A nanobody against a DUF1476 protein from Polymorphobacter

A phenylalanine at the end of a helix is the most distinctive residue of the site studied here, on a DUF1476 domain-containing protein from Polymorphobacter. Its ring shares a largely helical surface with a second phenylalanine, small hydrophobic residues and charges of both signs. Every structure and binding effect described here is predicted by computation, not measured.

Target sequence: MTTFDEREAGFEAKFTHDADVEFRIVARANKLLGTWAAGKLGMTPEASEDYARTVVHAEFEKAGHQGVFDKIFSDLAVRGIGISAADVRAAMDATQAEARHQIMDVA

Starting nanobody: QVQLVESGGGLVQAGGSLRLSCAASGIDIIIIIMAWYRQDPGKQRALVARIYTDDNTKYDDSVKGRFTISRDNAKNTVHLQMNSLKPEDTAVYYCNADDLFGEEEYWGQGTQVTVSS

Co-folded model of the target and the binder:
Amino acid sequence: MTTFDEREAGFEAKFTHDADVEFRIVARANKLLGTWAAGKLGMTPEASEDYARTVVHAEFEKAGHQGVFDKIFSDLAVRGIGISAADVRAAMDATQAEARHQIMDVA
Amino acid sequence: QVQLVESGGGLVQAGGSLRLSCAASGIDIIIIIMAWYRQDPGKQRALVARIYTDDNTKYDDSVKGRFTISRDNAKNTVHLQMNSLKPEDTAVYYCNADDLFGEEEYWGQGTQVTVSS
Repeated sequence: MTTFDEREAGFEAKFTHDADVEFRIVARANKLLGTWAAGKLGMTPEASEDYARTVVHAEFEKAGHQGVFDKIFSDLAVRGIGISAADVRAAMDATQAEARHQIMDVA
Repeated sequence: QVQLVESGGGLVQAGGSLRLSCAASGIDIIIIIMAWYRQDPGKQRALVARIYTDDNTKYDDSVKGRFTISRDNAKNTVHLQMNSLKPEDTAVYYCNADDLFGEEEYWGQGTQVTVSS
């Protein structure tokens, strides 16, 4: 049941998406993630926007998702913020899902 | 302030080549989907070539194999190498930047390409 349902859902998602939309979802997700991390770091609104921009930059460099994870985890760890690697990965998954929801519901 | 400045247009004979350049300032093209569009009088701008942030590209069918889009992130510049030019390639060419972070689109002022037979 899980395998069949996952295959069917995946087929529908692939059939209705185009590549440009996926780039926009990834960018929105990393903007949300950067804002989340900036909040943990206690940044002002202006600094938060600049930080989120650097997170989006990290995604679109050759290192991709790993580059984003490394940046966020390192920045939090250096500041002594008690957020684990698993918590950062969970935030990455959650912001990806939220970004997809935001973009797909507007379309 | 974001600016896109095209250069490299001009008059060339059929079969010739041109290299268009688009210099961006006020924005970092690493997080930008860059493209070249063309515009014919009285028509909407039409996509010629697009380069994504991972260097994947898309081309209009009429230019595949003849045109190559590329980017130089260090110089913040995008290029369109136009080979085997035909009279029907005559148009105003525009640089386009689709900012994924700000979710805004920017356009250059255009550069004329004229291909004589």

Residues are numbered sequentially along each chain, not by an antibody convention. Each candidate makes one substitution in the baseline, the best design so far. At the start, the nanobody's CDR1 loop lies against target V56 and H57, and CDR2 meets target D20, F23 and F60. CDR3 reaches across the helices that carry target R24 and R53.

1. Per the model, binding after T53→K falls sharply relative to the baseline. Binder T53, in CDR2, rests against target F60, whereas the lysine variant has no reliable bound arrangement. A long, charged side chain is probably hard to accommodate where a compact one meets an aromatic ring. Threonine stays.

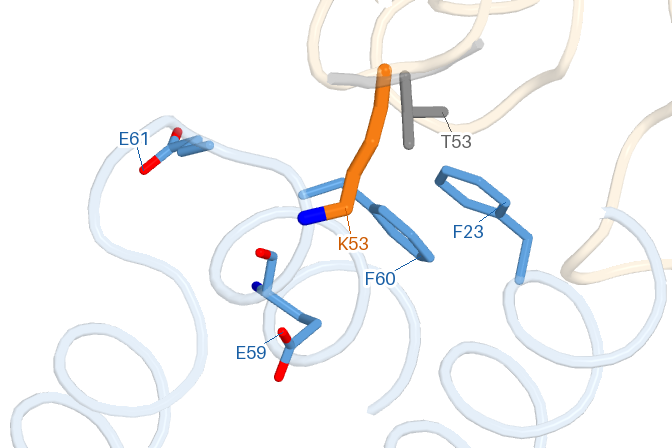
T53→K overlaid on the earlier pose near target F23, E59, F60 and E61, with the old side chain gray, the new one orange and target residues blue, as in all the close-ups. Here and below, any dashes link polar atoms that lie close in one sampled model; the text follows the consensus of the predictions, so the two can differ.

2. Against the target, F101→L makes for a much worse predicted binder. Binder F101, in CDR3, lies among target K31, E49, A52, R53 and V56, and its backbone hydrogen-bonds to K31. Although several of these residues are charged, their carbon-rich stems can line a site for a ring. With leucine, the model cannot place the nanobody with confidence, which suggests that hydrophobicity without the ring's size and flatness is insufficient. The baseline stands.

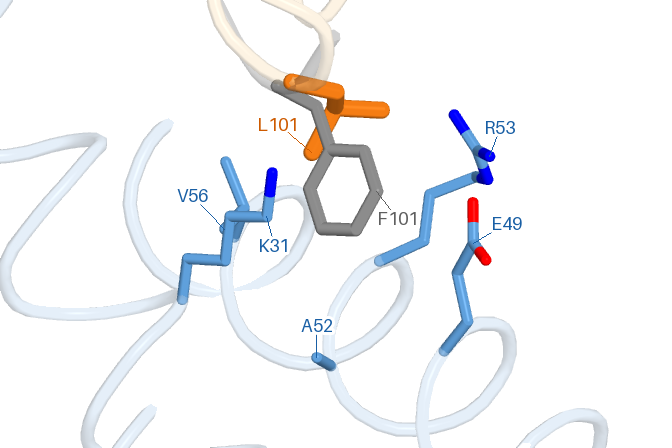
F101→L overlaid on the earlier pose, among target K31, E49, A52, R53 and V56.

3. Benchmarked against the baseline, the Y52→S variant ranks far lower for predicted binding. Binder Y52, in CDR2, hydrogen-bonds to target D20 and leans against both D20 and F23. Serine keeps a hydroxyl but has much less reach and surface, and it yields no dependable complex. The likely lesson is that a polar group needs a side chain long enough to deliver it. Tyrosine is retained.

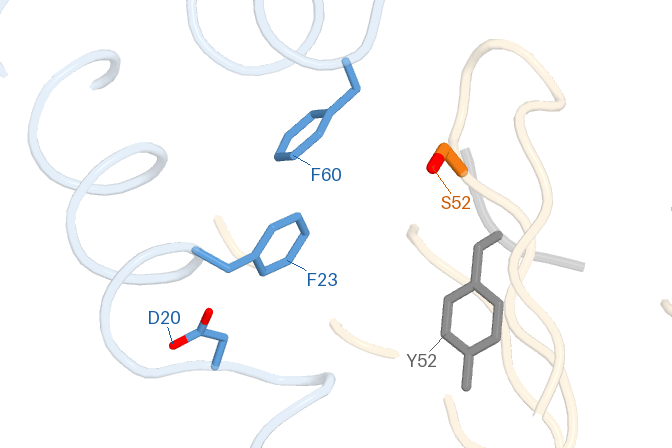
Y52→S with target D20, F23 and F60.

4. Modelled binding after L100→I drops steeply from the baseline. Binder L100, in CDR3, nestles against target R24, A27 and F60, while the isoleucine variant finds no settled placement. The two side chains are isomers, but isoleucine branches closer to the backbone. The site therefore appears to discriminate by shape, and the substitution is discarded.

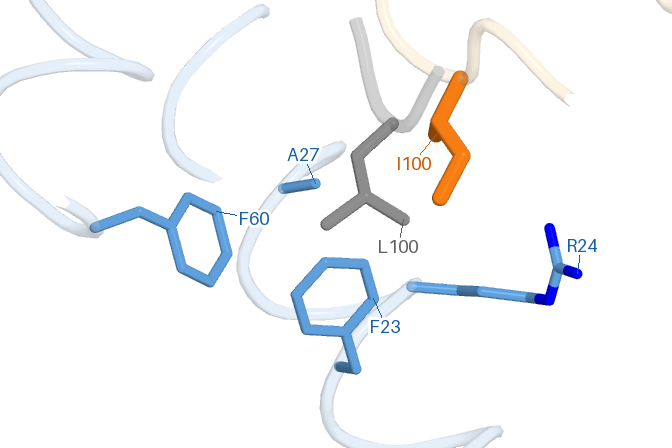
L100→I with target F23, R24, A27 and F60.

5. L100→F is predicted to make a far poorer binder. An aromatic ring might in principle stack with target F60 or the guanidinium of target R24, but no trustworthy arrangement emerges to replace the leucine's contacts. The ring may be too broad and rigid for the space beside target A27. Leucine remains.

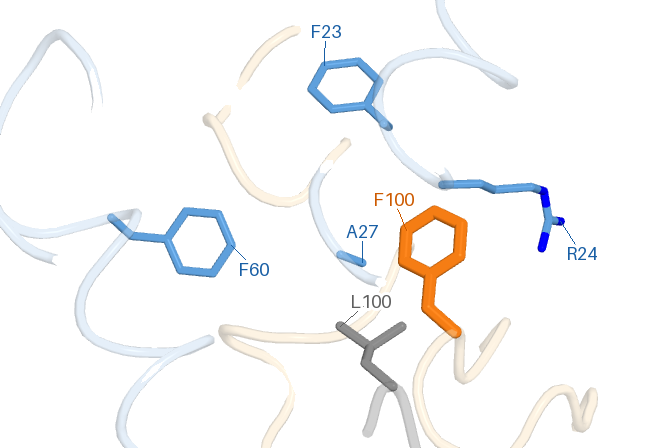
L100→F with target F23, R24, A27 and F60.

6. Compared with the baseline, the D54→L variant ranks much lower for computed binding. Binder D54, in CDR2, touches target F23, seemingly a natural partner for leucine, yet the variant's position on the target is left uncertain. That contact does not explain the loss. A polar, acidic residue may suit this part of the loop or its exposure to water. The baseline is unchanged.

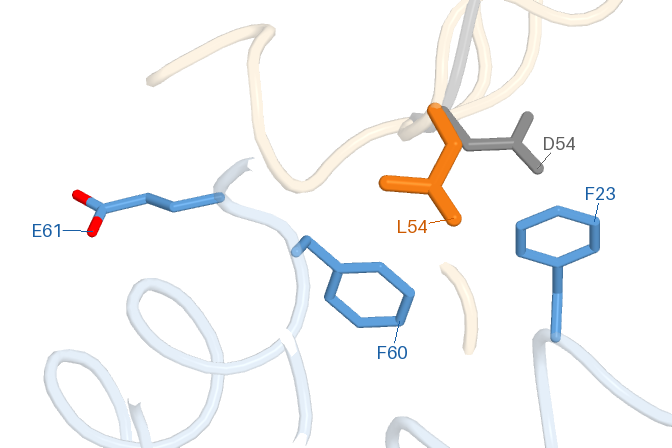
D54→L overlaid on the earlier pose, near target F23, F60 and E61.

7. Per the model, F101→N moves binding far below the baseline. Asparagine could still offer its backbone to target K31, but it lacks the broad face that phenylalanine presents to target A52, V56 and their neighbours, and no convincing complex forms. With both an aliphatic and a polar replacement faring badly, the ring itself looks important. Binder F101 is kept.

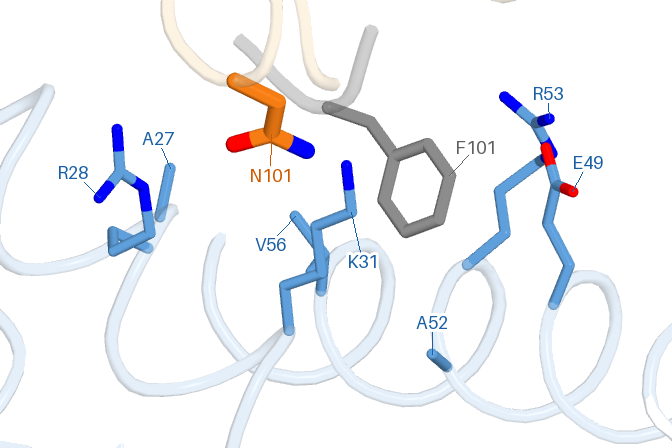
F101→N overlaid on the earlier pose, with target A27, R28, K31, E49, A52, R53 and V56.

8. Against the target, L100→Y makes for a much weaker binder in the prediction. The leucine's fit against target R24, A27 and F60 again gives way to an unresolved placement. Tyrosine adds a hydroxyl to the ring already tried here, and presumably meets the same problem of shape. It is not carried forward.

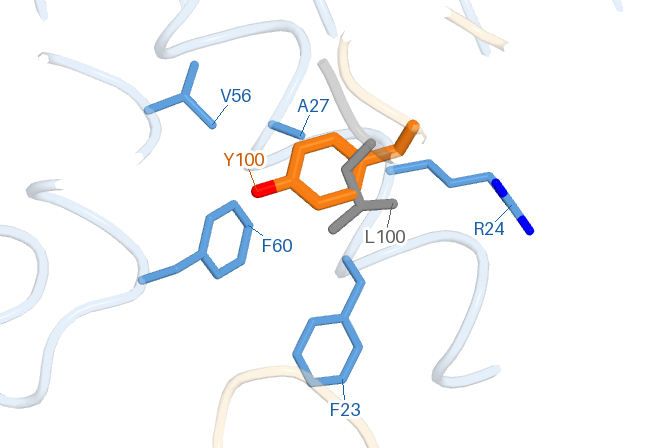
L100→Y overlaid on the earlier pose, with target F23, R24, A27, V56 and F60.

9. Benchmarked against the baseline, I33→Y ranks far lower for expected binding. Binder I33, in CDR1, only grazes target F23, and the tyrosine variant has no well-defined binding mode. A light contact need not mean spare room: the larger ring may crowd the target or the nanobody's own neighbouring loops. Isoleucine stays.

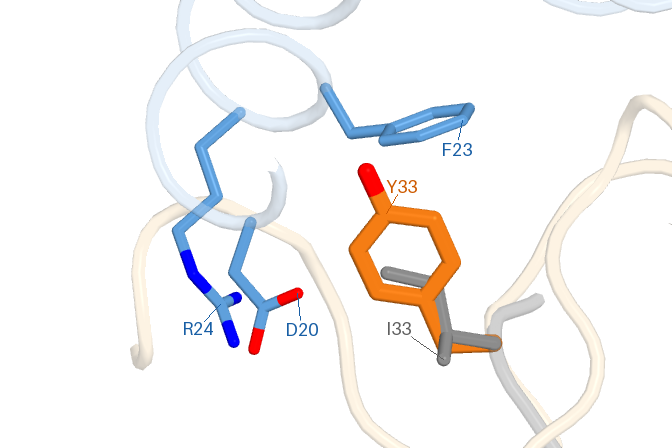
I33→Y overlaid on the earlier pose, near target D20, F23 and R24.

10. Predicted binding after I31→V moves neither clearly up nor down from the baseline. Binder I31, in CDR1, covers target V56 and H57; valine keeps both and also meets target F60 as the nanobody shifts. Elsewhere, binder I30 reaches target E61, and the binder's framework residues R38 and K43 touch target F4 and D5, respectively. A slightly smaller hydrophobic residue seems tolerated, but the added contacts bring no evident gain, so I31 remains.

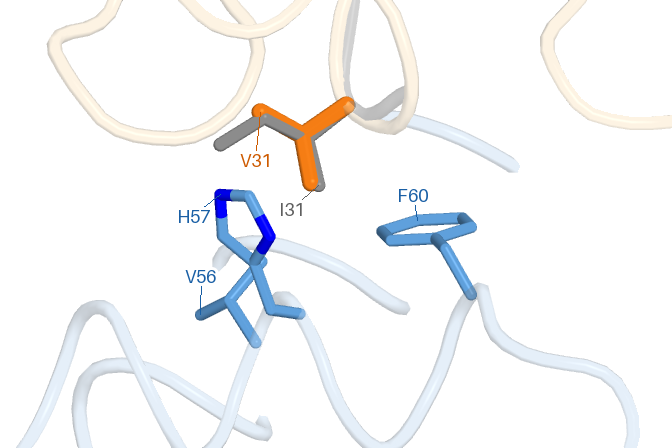
I31→V with target V56, H57 and F60, the old binder overlaid on the new pose.

11. Against the target, T53→P makes for a better predicted binder. Threonine meets target F60 alone, whereas proline sits against both target F23 and F60. Its compact, nonpolar ring suits aromatic faces and may also steady CDR2, in contrast to the flexible, charged lysine tried earlier. The gain comes despite binder D98 now lying close to the like charge of target D20. This candidate becomes the baseline.

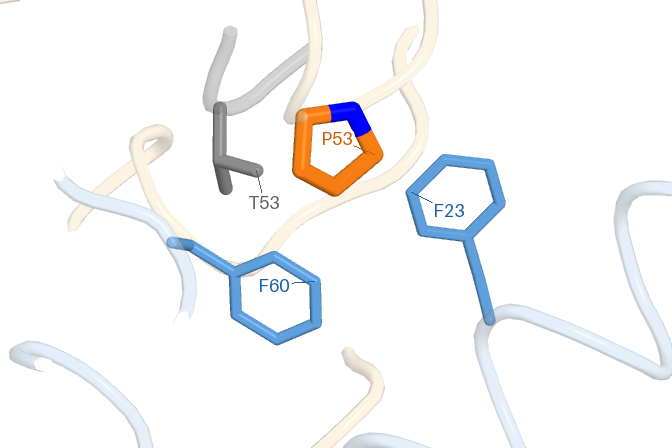
T53→P with target F23 and F60.

12. Measured against this new baseline in the model, I30→L ranks about equally for binding. Binder I30, in CDR1, now touches target H57 and F60; leucine keeps only H57, and the binding orientation shifts. The contact with F60 from this position appears dispensable, and an exchange of isomers matters much less here than at binder position 100. Isoleucine is retained.

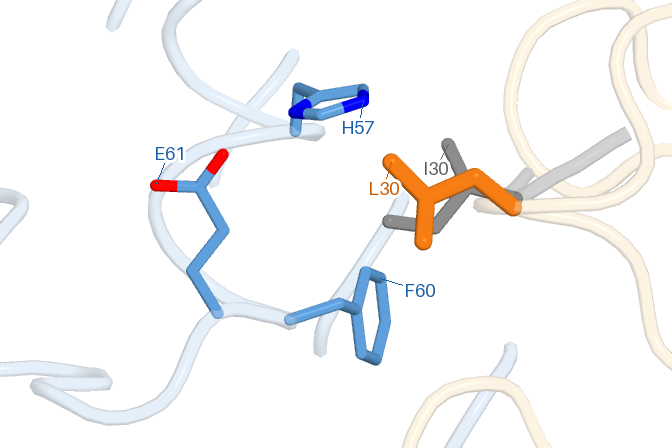
I30→L with target H57, F60 and E61.

13. Per the model, binding after G102→T moves upward relative to the baseline. Binder G102, in CDR3, has no persistent target contact, and threonine merely brushes target R53. The nanobody shifts, however, and the close approach of binder D98 to target D20 disappears. Relief of that repulsion, or a less flexible backbone beside binder F101, may matter more than the faint new contact. T102 joins P53 in the baseline.

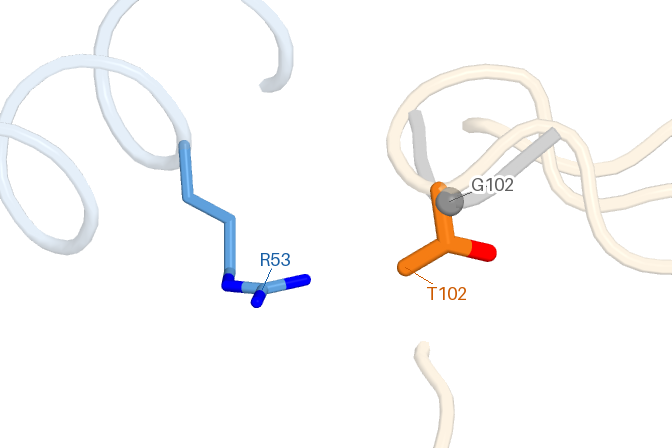
G102→T with target R53.

14. Y52→N makes for a worse binder in the computed comparison. Asparagine preserves the hydrogen bond to target D20 and a contact with target F23, but it loses the tyrosine's packing against D20, and the complex rearranges. Together with the serine result, this suggests that hydrogen bonding is only part of the tyrosine's role and that its ring supplies useful surface. Binder Y52 stays.

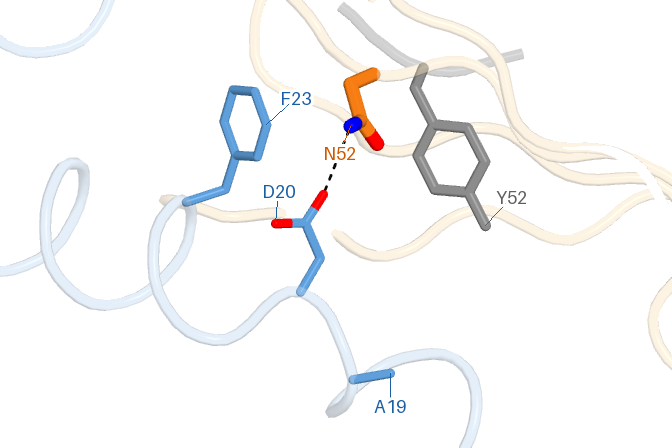
Y52→N with target A19, D20 and F23.

15. Benchmarked against the baseline, the L100→N variant ranks far lower for predicted binding. Binder L100 by now lies against target F23, R24 and F60. Asparagine keeps F23 and R24 and adds a hydrogen bond to R24, but loses F60. Meanwhile, binder I33 gains packing with target F23 and binder D54 loses it. The new hydrogen bond apparently cannot pay for putting a polar amide between hydrophobic rings. Across all the replacements, the position seems to need both leucine's shape and its nonpolar character, and it is left as it is.

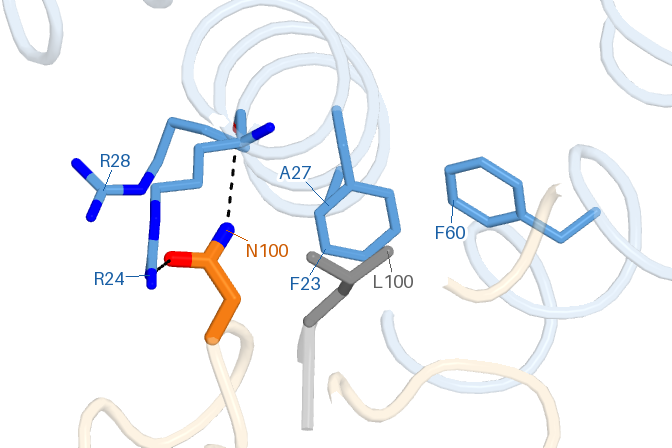
L100→N with target F23, R24, A27, R28 and F60.

16. Modelled binding after I32→N rises above the baseline. Neither residue at this CDR1 position makes a steady target contact, although the adjacent binder I33 now settles against target D20. Direct contacts do not explain the gain. Interrupting a run of isoleucines with a polar residue may help the loop take a more suitable shape. N32 is carried forward.

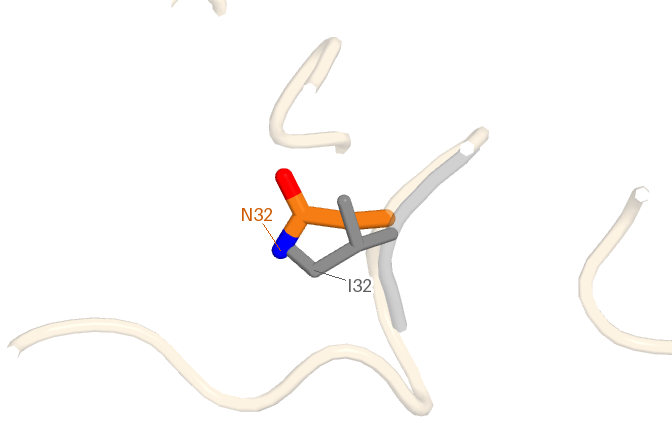
I32→N, with no target residue near enough to be drawn.

17. Against the target, D54→E makes for an essentially unchanged predicted binder. Aspartate touches target F23, whereas the longer glutamate gives up that contact and approaches the like charge of target E59, at no evident net cost. Since glutamate is tolerated and leucine was not, polarity or charge probably matters more here than touching F23. The baseline keeps D54.

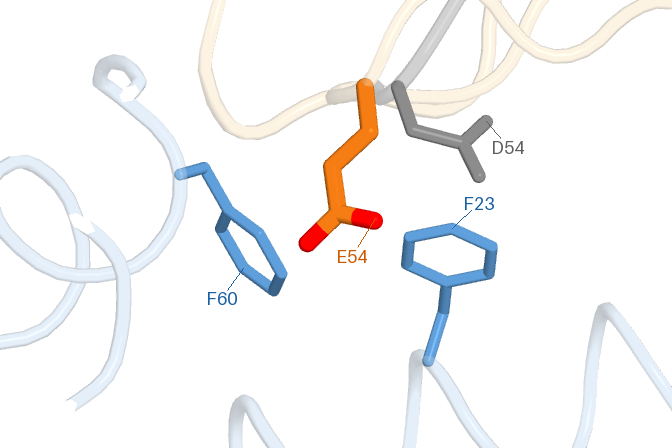
D54→E with target F23 and F60.

The best design overall is candidate 16, carrying I32→N/T53→P/G102→T. It ranks far above the starting nanobody for predicted binding, and its interface is modelled with confidence.

Final nanobody: QVQLVESGGGLVQAGGSLRLSCAASGIDIIINIMAWYRQDPGKQRALVARIYPDDNTKYDDSVKGRFTISRDNAKNTVHLQMNSLKPEDTAVYYCNADDLFTEEEYWGQGTQVTVSS

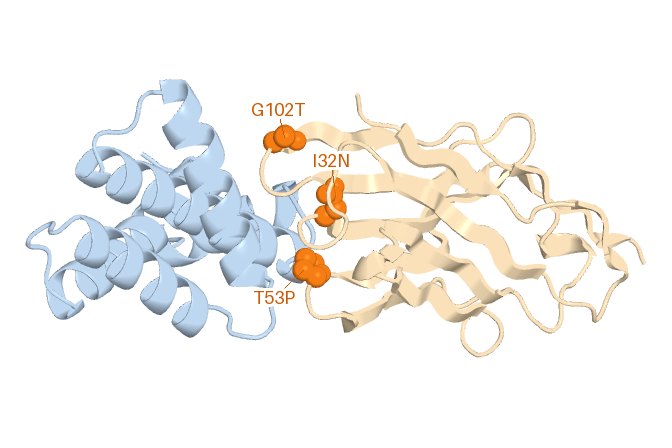
The whole final complex, with the target pale blue, the binder pale orange and the side chains that differ from the start as orange spheres.

For this target, the predictions favor closely fitted hydrophobic side chains surrounded by polar partners. Binder L100 and P53 both meet target F23 and F60, calling for leucine at the first position and a compact residue, best proline among those tried, at the second. Binder F101 supplies a ring for the site between target K31 and V56, and binder Y52 combines aromatic packing with a hydrogen bond to target D20. Around them, binder R50, D98 and E103 form salt bridges with target D20, R24 and R28, respectively, and binder D28 hydrogen-bonds to target H57, though none of these binder residues was varied.

There is more latitude at binder positions 30 and 31, where similar aliphatic residues are tolerated, and at 54, where either acid serves. Asparagine at binder 32 and threonine at 102 are favored despite little or no direct contact, probably through loop shape or positioning. The predictions argue against removing the rings at binder 52 and 101, changing the shape or polarity of L100, and introducing lysine at 53, leucine at 54 or tyrosine at 33.